Q: The target is a bacterial thioesterase: MFTQTMIAGWGDMDFNSHMRNTAYLDKSADSRMLFFAAHGFSAQEFARRRIGPVVRKDEVDYFREVNLLETIEVGLSLAGLSEDGSRFRLCNEFTRADGKPSARVISTGGWLDLAARKLIVPPEALLAAMRLLPRTDDFVALPSSV
The starting antibody Fv, numbered sequentially along each chain, is: VH: QVQLQESGPGLVKPSETLSLTCTVSGFSIVYAAWHWVRQAPGKGLEWLGVIDYQGETLYNTPFTSRLTISVDTSKNQFSLKLSSVTAADTAVYYCARYEEFAFNHWGQGTLVTVSS VL: EIVLTQSPDFQSVTPKEKVTITCRASQSVDDVLHWYQQKPDQSPKLLIKHASELESGIPSRFSGSGSGTDFTLTINSLEAEDAATYYCQQLKSTPYTFGQGTKLEIK

Here is the predicted structure of the unmutated complex.
Amino acid sequence: MFTQTMIAGWGDMDFNSHMRNTAYLDKSADSRMLFFAAHGFSAQEFARRRIGPVVRKDEVDYFREVNLLETIEVGLSLAGLSEDGSRFRLCNEFTRADGKPSARVISTGGWLDLAARKLIVPPEALLAAMRLLPRTDDFVALPSSV
Amino acid sequence: QVQLQESGPGLVKPSETLSLTCTVSGFSIVYAAWHWVRQAPGKGLEWLGVIDYQGETLYNTPFTSRLTISVDTSKNQFSLKLSSVTAADTAVYYCARYEEFAFNHWGQGTLVTVSS
Amino acid sequence: EIVLTQSPDFQSVTPKEKVTITCRASQSVDDVLHWYQQKPDQSPKLLIKHASELESGIPSRFSGSGSGTDFTLTINSLEAEDAATYYCQQLKSTPYTFGQGTKLEIK
Repeated sequence: MFTQTMIAGWGDMDFNSHMRNTAYLDKSADSRMLFFAAHGFSAQEFARRRIGPVVRKDEVDYFREVNLLETIEVGLSLAGLSEDGSRFRLCNEFTRADGKPSARVISTGGWLDLAARKLIVPPEALLAAMRLLPRTDDFVALPSSV
Repeated sequence: QVQLQESGPGLVKPSETLSLTCTVSGFSIVYAAWHWVRQAPGKGLEWLGVIDYQGETLYNTPFTSRLTISVDTSKNQFSLKLSSVTAADTAVYYCARYEEFAFNHWGQGTLVTVSS
Repeated sequence: EIVLTQSPDFQSVTPKEKVTITCRASQSVDDVLHWYQQKPDQSPKLLIKHASELESGIPSRFSGSGSGTDFTLTINSLEAEDAATYYCQQLKSTPYTFGQGTKLEIK
């Protein structure tokens, strides 16, 4: 499982000092970008190639609250992929220090050529990296978006 | 293999700043939370604080005014500075990785003595 | 702050005996309680996480139980290499705390 540890900081809180809904999306984006960076696709490399991931839909299930300054584990897995990699579904699972789930985020998206403003097939190395992710039990093969 | 190694001066004068670095090898620092723990001679373990990949920190209450923990992701290191030290700060200092819900890797520890 | 009180502070034990160490929390930590072993002049080593989950590579003679406020570490059939100080730790809430330690020596 590709995972990382995060602290629920002051900037992540709602008025009641619980991690706000949008913080889960922000941390999911961090998880993805760190995974891509670990496989040679840092933010700088994306900028150099003028490409980037684009998310079209986020689906979130909320199970348990995360309190201020609580440590959480953020997992990343593959919930769907097209054969050419042009469309993906990425799953982030948020787990509290007690091992109990906090939320599950499914992000559906693809790859954008930022210069042409056009959806593309990702570089072969990036597709290969995506295929290294563990698959969710509900993994689905996706149609190409190009 | 994941390895953590503390480094820094073993002797620090009273009122000065204790400065230590933990170098992490075999694991990227951005995927875990990183802790400092100390143990005075013949005493138990005392948690000092934690830092994550974004630089978010938490310090144990007695240390909030004196302790700074920082991370340098380009060097795969995190650091501790403890200002205005006294003899009470003499201890073995450990760095530790929080990953998979517990402190699953520790450095070997470094003794820092506060003495004139 | 959550105070963890271990019992006993010290125990001299004979090889092959069953050893029980307790840890009592001043308030509930659910099962977010971990056990560490520290041999002389060494760093702590994780034994058990979440009260009862044996860490990979730890001998099966070690076990843990409990939840809430009362926890037990058990060494079933003690070996000479188990002479060490044992600490419980809670990670339920900050500041994170350790028990005062239990030192086991071999007779």

A: All structures and binding effects here are computed, not measured, and may be mistaken.

Q: True or false: relative to the starting design, VH A33V would favor binding.

A: True, as predicted. The starting design has no reliable placement on the target, whereas the mutant settles with this CDR-H1 valine against target T5 and M6. Its extra methyl groups probably fill space that alanine leaves empty. This mutant becomes the current lead.

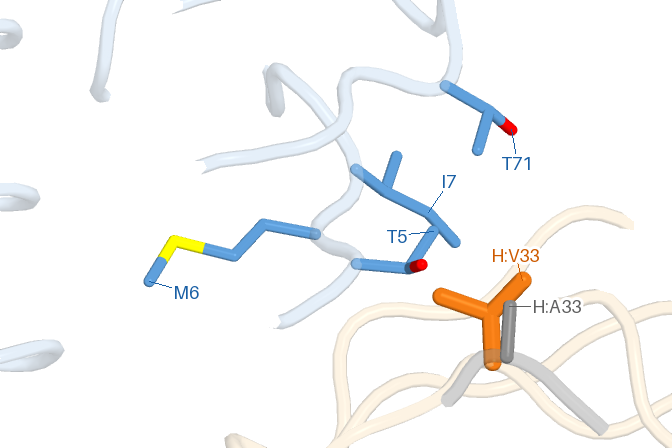
VH A33V beside target T5, M6, I7 and T71, with the old side chain gray, the new one orange and target residues blue. In every panel, a dashed line is a polar contact in that particular model; some don't hold up in repeat predictions, and the text doesn't count them.

Q: How does VH V30S with VH I51F affect recognition of the target?

A: Predicted recognition suffers greatly. In the current lead, VH V30 in CDR-H1 rests against target L34 and makes a backbone hydrogen bond to target Q4, while VH I51 in CDR-H2 grazes target I7. The mutant has no dependable pose. Lost nonpolar contact or phenylalanine's bulk could be responsible, and neither edit is kept.

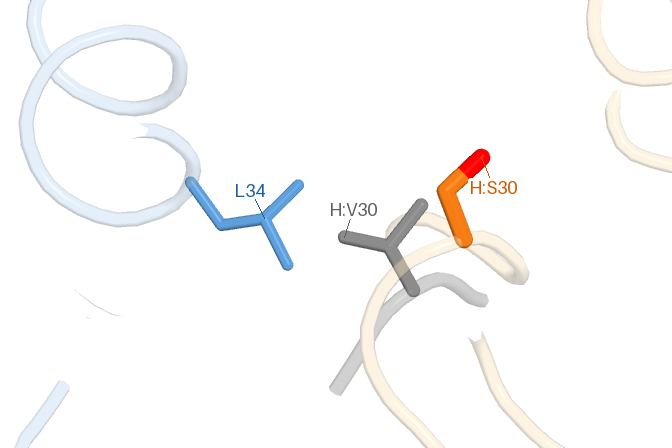
VH V30S near target L34, with the mutant laid onto the current lead's pose.

Q: Do VH A32S and VH V33N weaken the interaction?

A: Yes, the modelled interaction weakens sharply. VH A32 only brushes target T5, but VH V33 sits against target T5 and M6. With both CDR-H1 positions polar, no convincing complex emerges. Burying asparagine's amide may be costly, though its effect cannot be separated from the serine's.

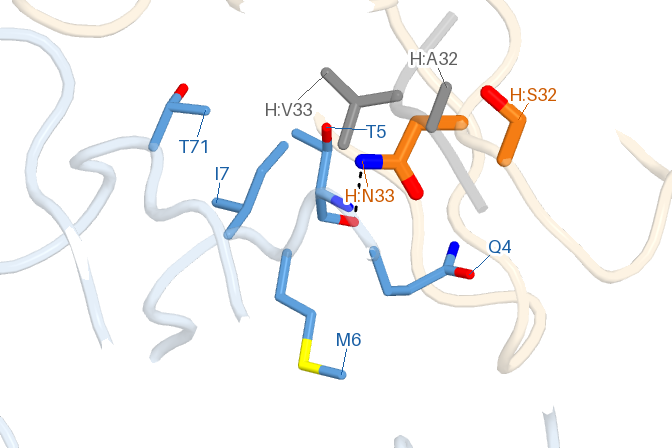
VH A32S and V33N with target Q4, T5, M6, I7 and T71.

Q: Summarise the binding consequence of VH L58I with VL V32F.

A: Greatly reduced predicted binding. VH L58 in CDR-H2 lies against target L69, and VL V32 in CDR-L1 against target D98, but the mutant cannot be placed with confidence. Both edits remain hydrophobic, which suggests a problem of shape or size at one site or both.

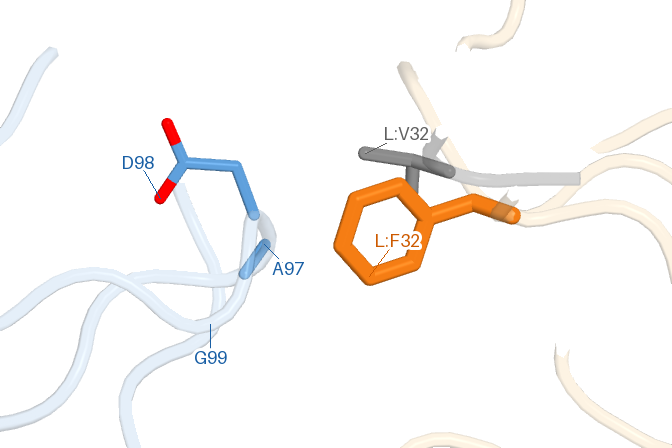
VL V32F beside target A97, D98 and G99.

Q: Does the VH V30A mutant hold on to the target more tightly?

A: Seemingly not; its predicted grip loosens greatly, and its pose becomes uncertain. Alanine could still offer the backbone hydrogen bond to target Q4, so the likelier loss is valine's branched side chain, which reaches target L34 and may help shape CDR-H1.

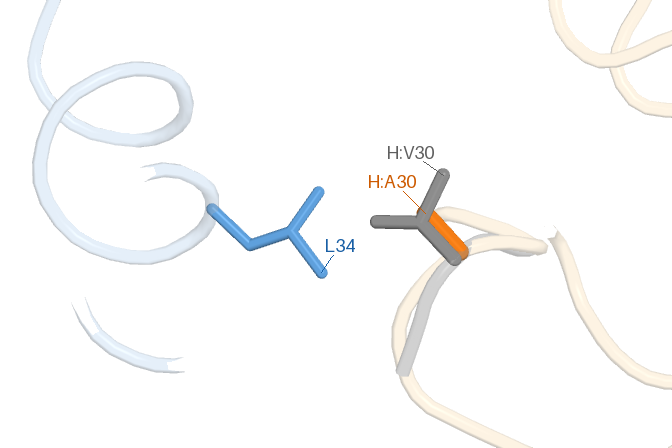
VH V30A beside target L34.

Q: True or false: relative to the current lead, VH Y53A with VL H50S would favor binding.

A: False; the pair is expected to disfavor it strongly. VH Y53 in CDR-H2 lies on the target's helical D30 and L34 and hydrogen bonds to that aspartate. VL H50 in CDR-L2 hydrogen bonds to the backbone of target A97. The shorter side chains probably cannot span these gaps, and no clear binding mode remains. Each edit's share is unknown.

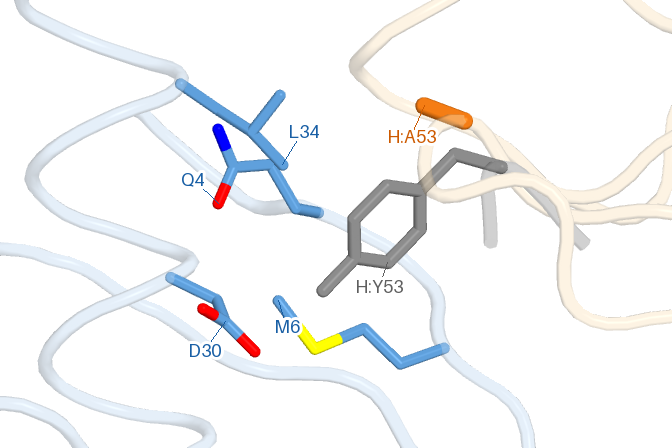
VH Y53A with target Q4, M6, D30 and L34.

Q: Help me understand the effect of VH E99L on recognition.

A: Recognition is predicted to suffer. This CDR-H3 glutamate skims target T3, T5 and E73, and leucine still skims the last two. So small a contact change does not explain the loss, although a large nonpolar group may suit these polar surroundings poorly.

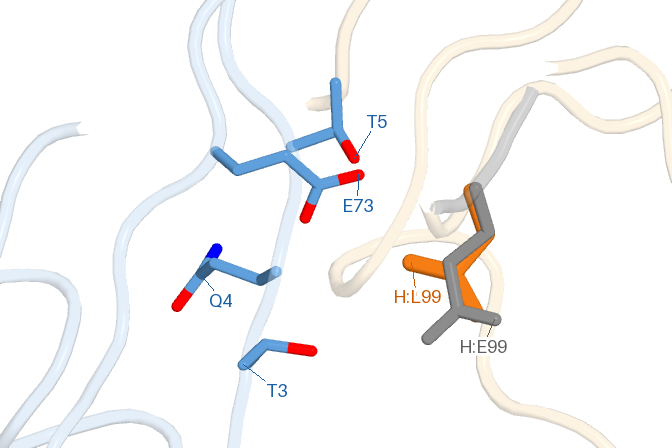
VH E99L near target T3, Q4, T5 and E73.

Q: Do VH E99D and VH E100D weaken the interaction?

A: No, the computed interaction is essentially unaffected. VH D99 stays in light contact with target T5 and E73, and VH D100 preserves a backbone hydrogen bond to target E73. It also brings its negative charge near that glutamate, while VL V32 gains contact with target A97. These effects may cancel, and the current lead stays.

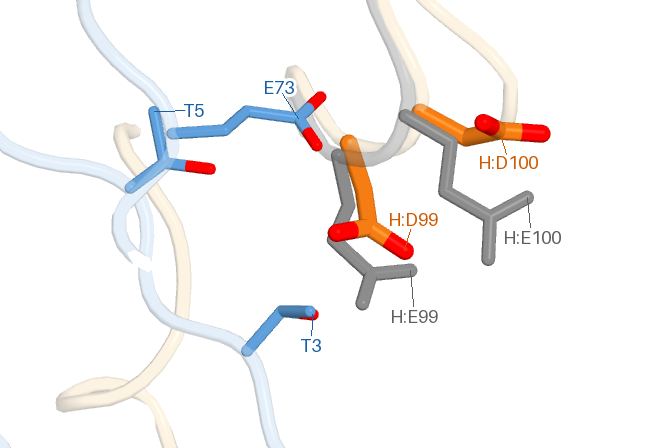
VH E99D and E100D with target T3, T5 and E73.

Q: Summarise what VH F101H with VL K92L does to binding.

A: Essentially unaltered predicted binding. VH F101 in CDR-H3 covers target E73, T95, A97 and G99, with a backbone hydrogen bond to the glutamate. Histidine gives up that packing but still hydrogen bonds to target E73. Neither lysine nor leucine at VL 92, in CDR-L3, makes lasting contact. The pair is not carried forward.

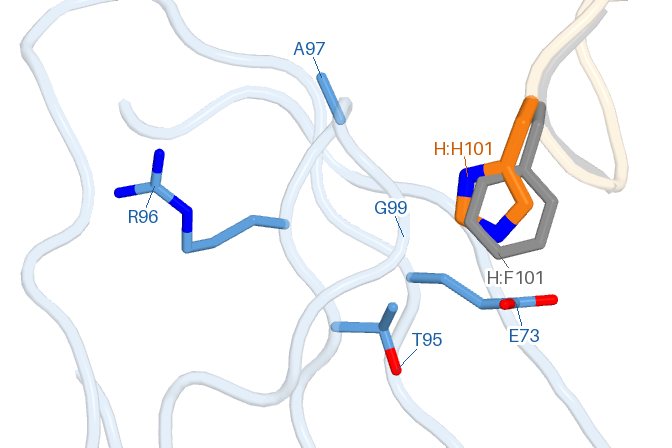
VH F101H among target E73, T95, R96, A97 and G99.

Q: Does the VL V32Y mutant grip the target more tightly?

A: Seemingly not; its modelled grip is far looser. Valine fits against target D98, whereas tyrosine leaves the Fv without a trustworthy pose. An aromatic ring is probably too bulky beside this target loop, which would also fit the earlier mutant containing VL V32F.

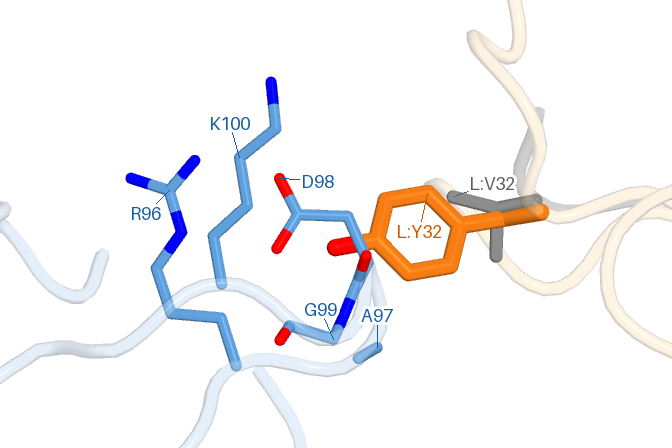
VL V32Y laid onto the current lead's pose, near target R96, A97, D98, G99 and K100.

Q: True or false: VH F101K would favor binding over the current lead.

A: False; it is predicted to disfavor binding heavily. The ring's contacts with target E73, T95, A97 and G99 give way to an unresolved pose. Although lysine could in principle pair with the glutamate, this patch seems to prefer a flat ring to a flexible, charged chain.

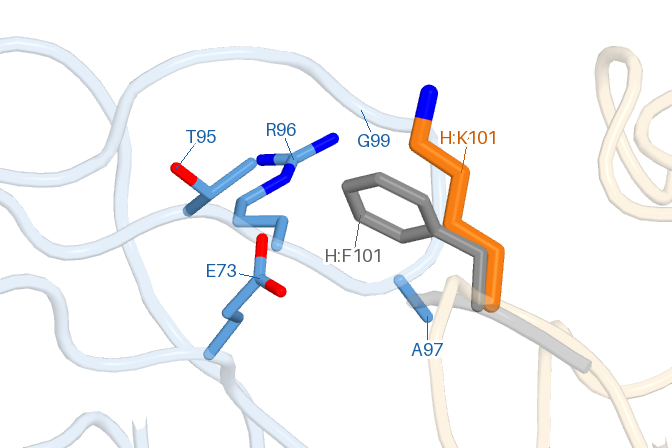
VH F101K among target E73, T95, R96, A97 and G99.

Q: I wonder how VL D31N affects recognition.

A: Predicted recognition improves. The CDR-L1 aspartate hardly reaches target D98, but asparagine settles against it and hydrogen bonds to its backbone. VL V32 also gains contact with target A97. The amide probably helps by removing repulsion and supplying a hydrogen bond donor at nearly the same size. VL D31N joins VH A33V in the current lead.

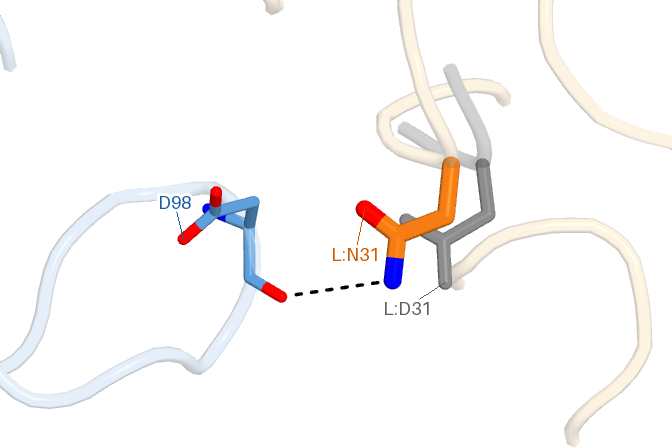
VL D31N beside target D98.

Q: Do VH E56I and VH E99G weaken the interaction?

A: No, the modelled interaction tightens. In CDR-H2, VH E56 contacts target I7 and G9, while isoleucine meets only I7, a hydrophobic match. Glycine at VH 99 gives up faint contacts with target T3 and T5. Elsewhere, VH V33 reaches target T71, and VL D30 no longer sits near the like charge of target D98. Better packing and less negative charge may both help, but neither edit can be credited alone. Both enter the current lead.

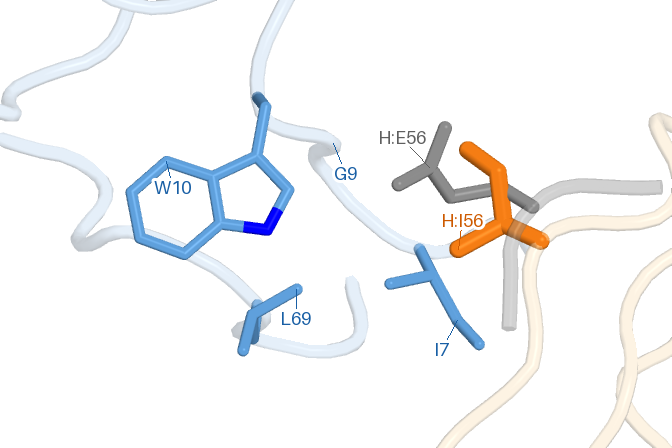
VH E56I with target I7, G9, W10 and L69.

Q: Summarise the binding consequence of VL V32K.

A: Reduced predicted binding. Lysine touches target A97 and D98, as valine does. Across the interface, VH Y31 replaces VH Y53 in packing against target L34, and VH Q54 gains a hydrogen bond to the backbone of target I7. These contacts give no clear cause, but no salt bridge to target D98 appears, and compact valine may simply fit better.

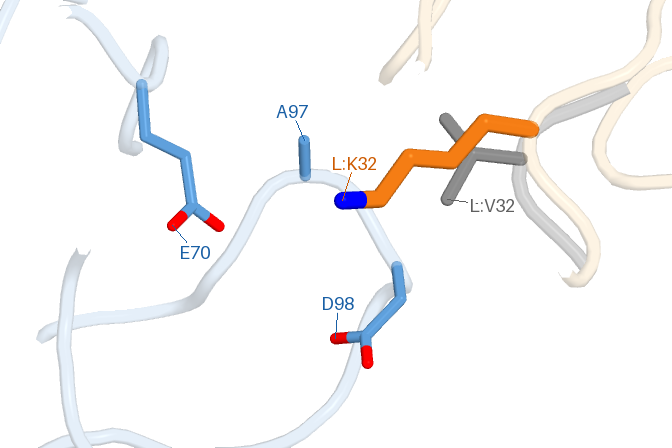
VL V32K near target E70, A97 and D98.

Q: Does the mutant with VH D52H and VH F101H hold on more tightly?

A: Seemingly not; its predicted grip stays similar. VH D52 in CDR-H2 lies against target I7 and hydrogen bonds to its backbone, whereas histidine merely brushes target T5 and M6. VH H101 keeps target T95 but loses A97 and G99.

CDR-H1 also loses hydrogen bonds to target Q4 and L34 and contact with target T71. New packing of VH Y31 on target L34 and VH L58 on target W10 may compensate. Neither edit is kept.

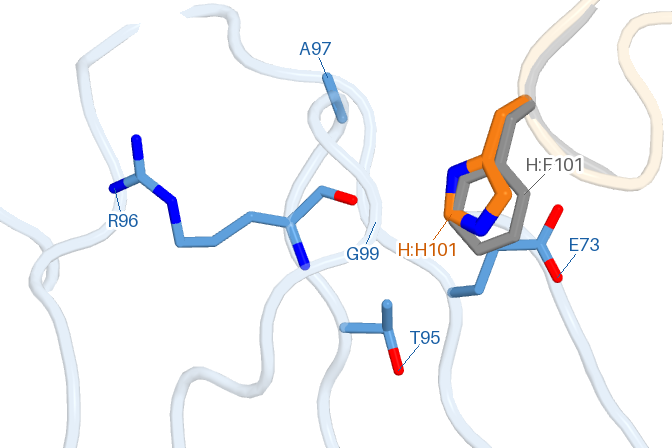
VH F101H with target E73, T95, R96, A97 and G99.

Q: True or false: relative to the current lead, VH I56M with VH Y98S would favor binding.

A: False; computed binding is far weaker. Methionine keeps contact with target I7 and adds G9. In CDR-H3, VH Y98 rests on target T5 and T71, while serine scarcely reaches T5. VH F101 shifts from target T95 and G99 toward T71 and I72, and VH Q54 gains a hydrogen bond to target D30. Losing the tyrosine may leave a hollow that rearranges the loop, though methionine could contribute.

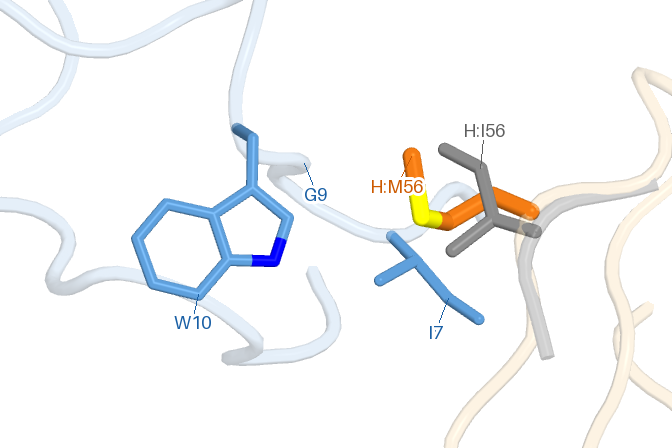
VH I56M beside target I7, G9 and W10.

Q: What does VH F101H alone do to recognition?

A: Predicted recognition looks essentially the same. Histidine keeps target T95 and trades contact with target A97 and G99 for E73. Its backbone hydrogen bonds to that glutamate, and it also bonds to the backbone of target R96, while VH Y31 gains packing on target L34. Polar contacts plausibly offset the lost nonpolar ones, and the current lead stays.

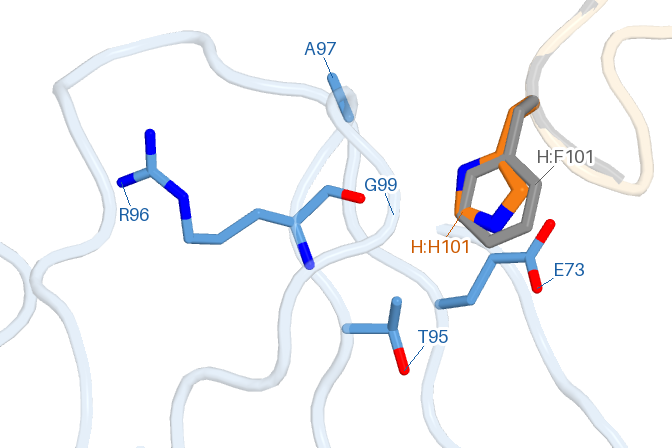
VH F101H beside target E73, T95, R96, A97 and G99.

Q: Which design comes out best overall?

A: The one carrying VH A33V, VH E56I, VH E99G and VL D31N. It has a confidently modelled interface and is predicted to bind far better than the start. Its sequence is: VH: QVQLQESGPGLVKPSETLSLTCTVSGFSIVYAVWHWVRQAPGKGLEWLGVIDYQGITLYNTPFTSRLTISVDTSKNQFSLKLSSVTAADTAVYYCARYGEFAFNHWGQGTLVTVSS VL: EIVLTQSPDFQSVTPKEKVTITCRASQSVDNVLHWYQQKPDQSPKLLIKHASELESGIPSRFSGSGSGTDFTLTINSLEAEDAATYYCQQLKSTPYTFGQGTKLEIK

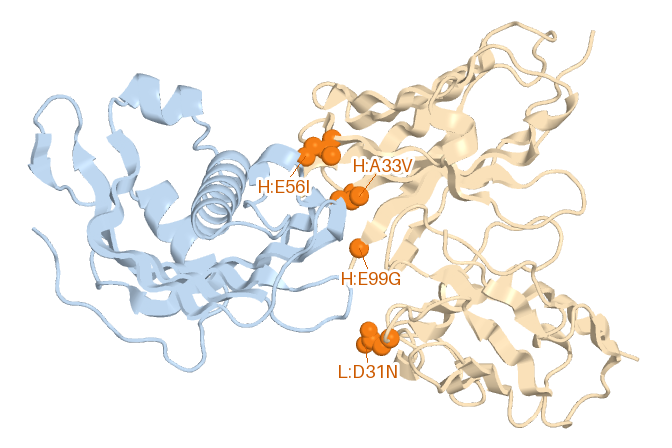
The final complex, with the target pale blue, the binder pale orange and side chains that differ from the start as orange spheres.

Q: What does this target want from a binder?

A: The predictions favor branched hydrophobic side chains along the target strand from Q4 to I7, with valine at VH 33 and, less certainly, isoleucine at VH 56. VH V30, Y31 and D52 hydrogen bond to that strand, although the aspartate appears replaceable. Around them, VH Y53 meets target L34, VH L58 meets target L69, and VH Y98 covers target T5 and T71.

Near target T95 to G99, they favor a ring at VH 101, either phenylalanine or histidine, and a compact valine at VL 32. VL N31 and H50 supply hydrogen bonds to the target backbone.

They disfavor an acid at VL 31 facing target D98, a smaller residue at VH 30, a larger one at VL 32, leucine at VH 99 and lysine at VH 101. Making VH 33 polar or trimming the tyrosines at VH 53 and 98 also looks risky, though that evidence comes only from paired edits.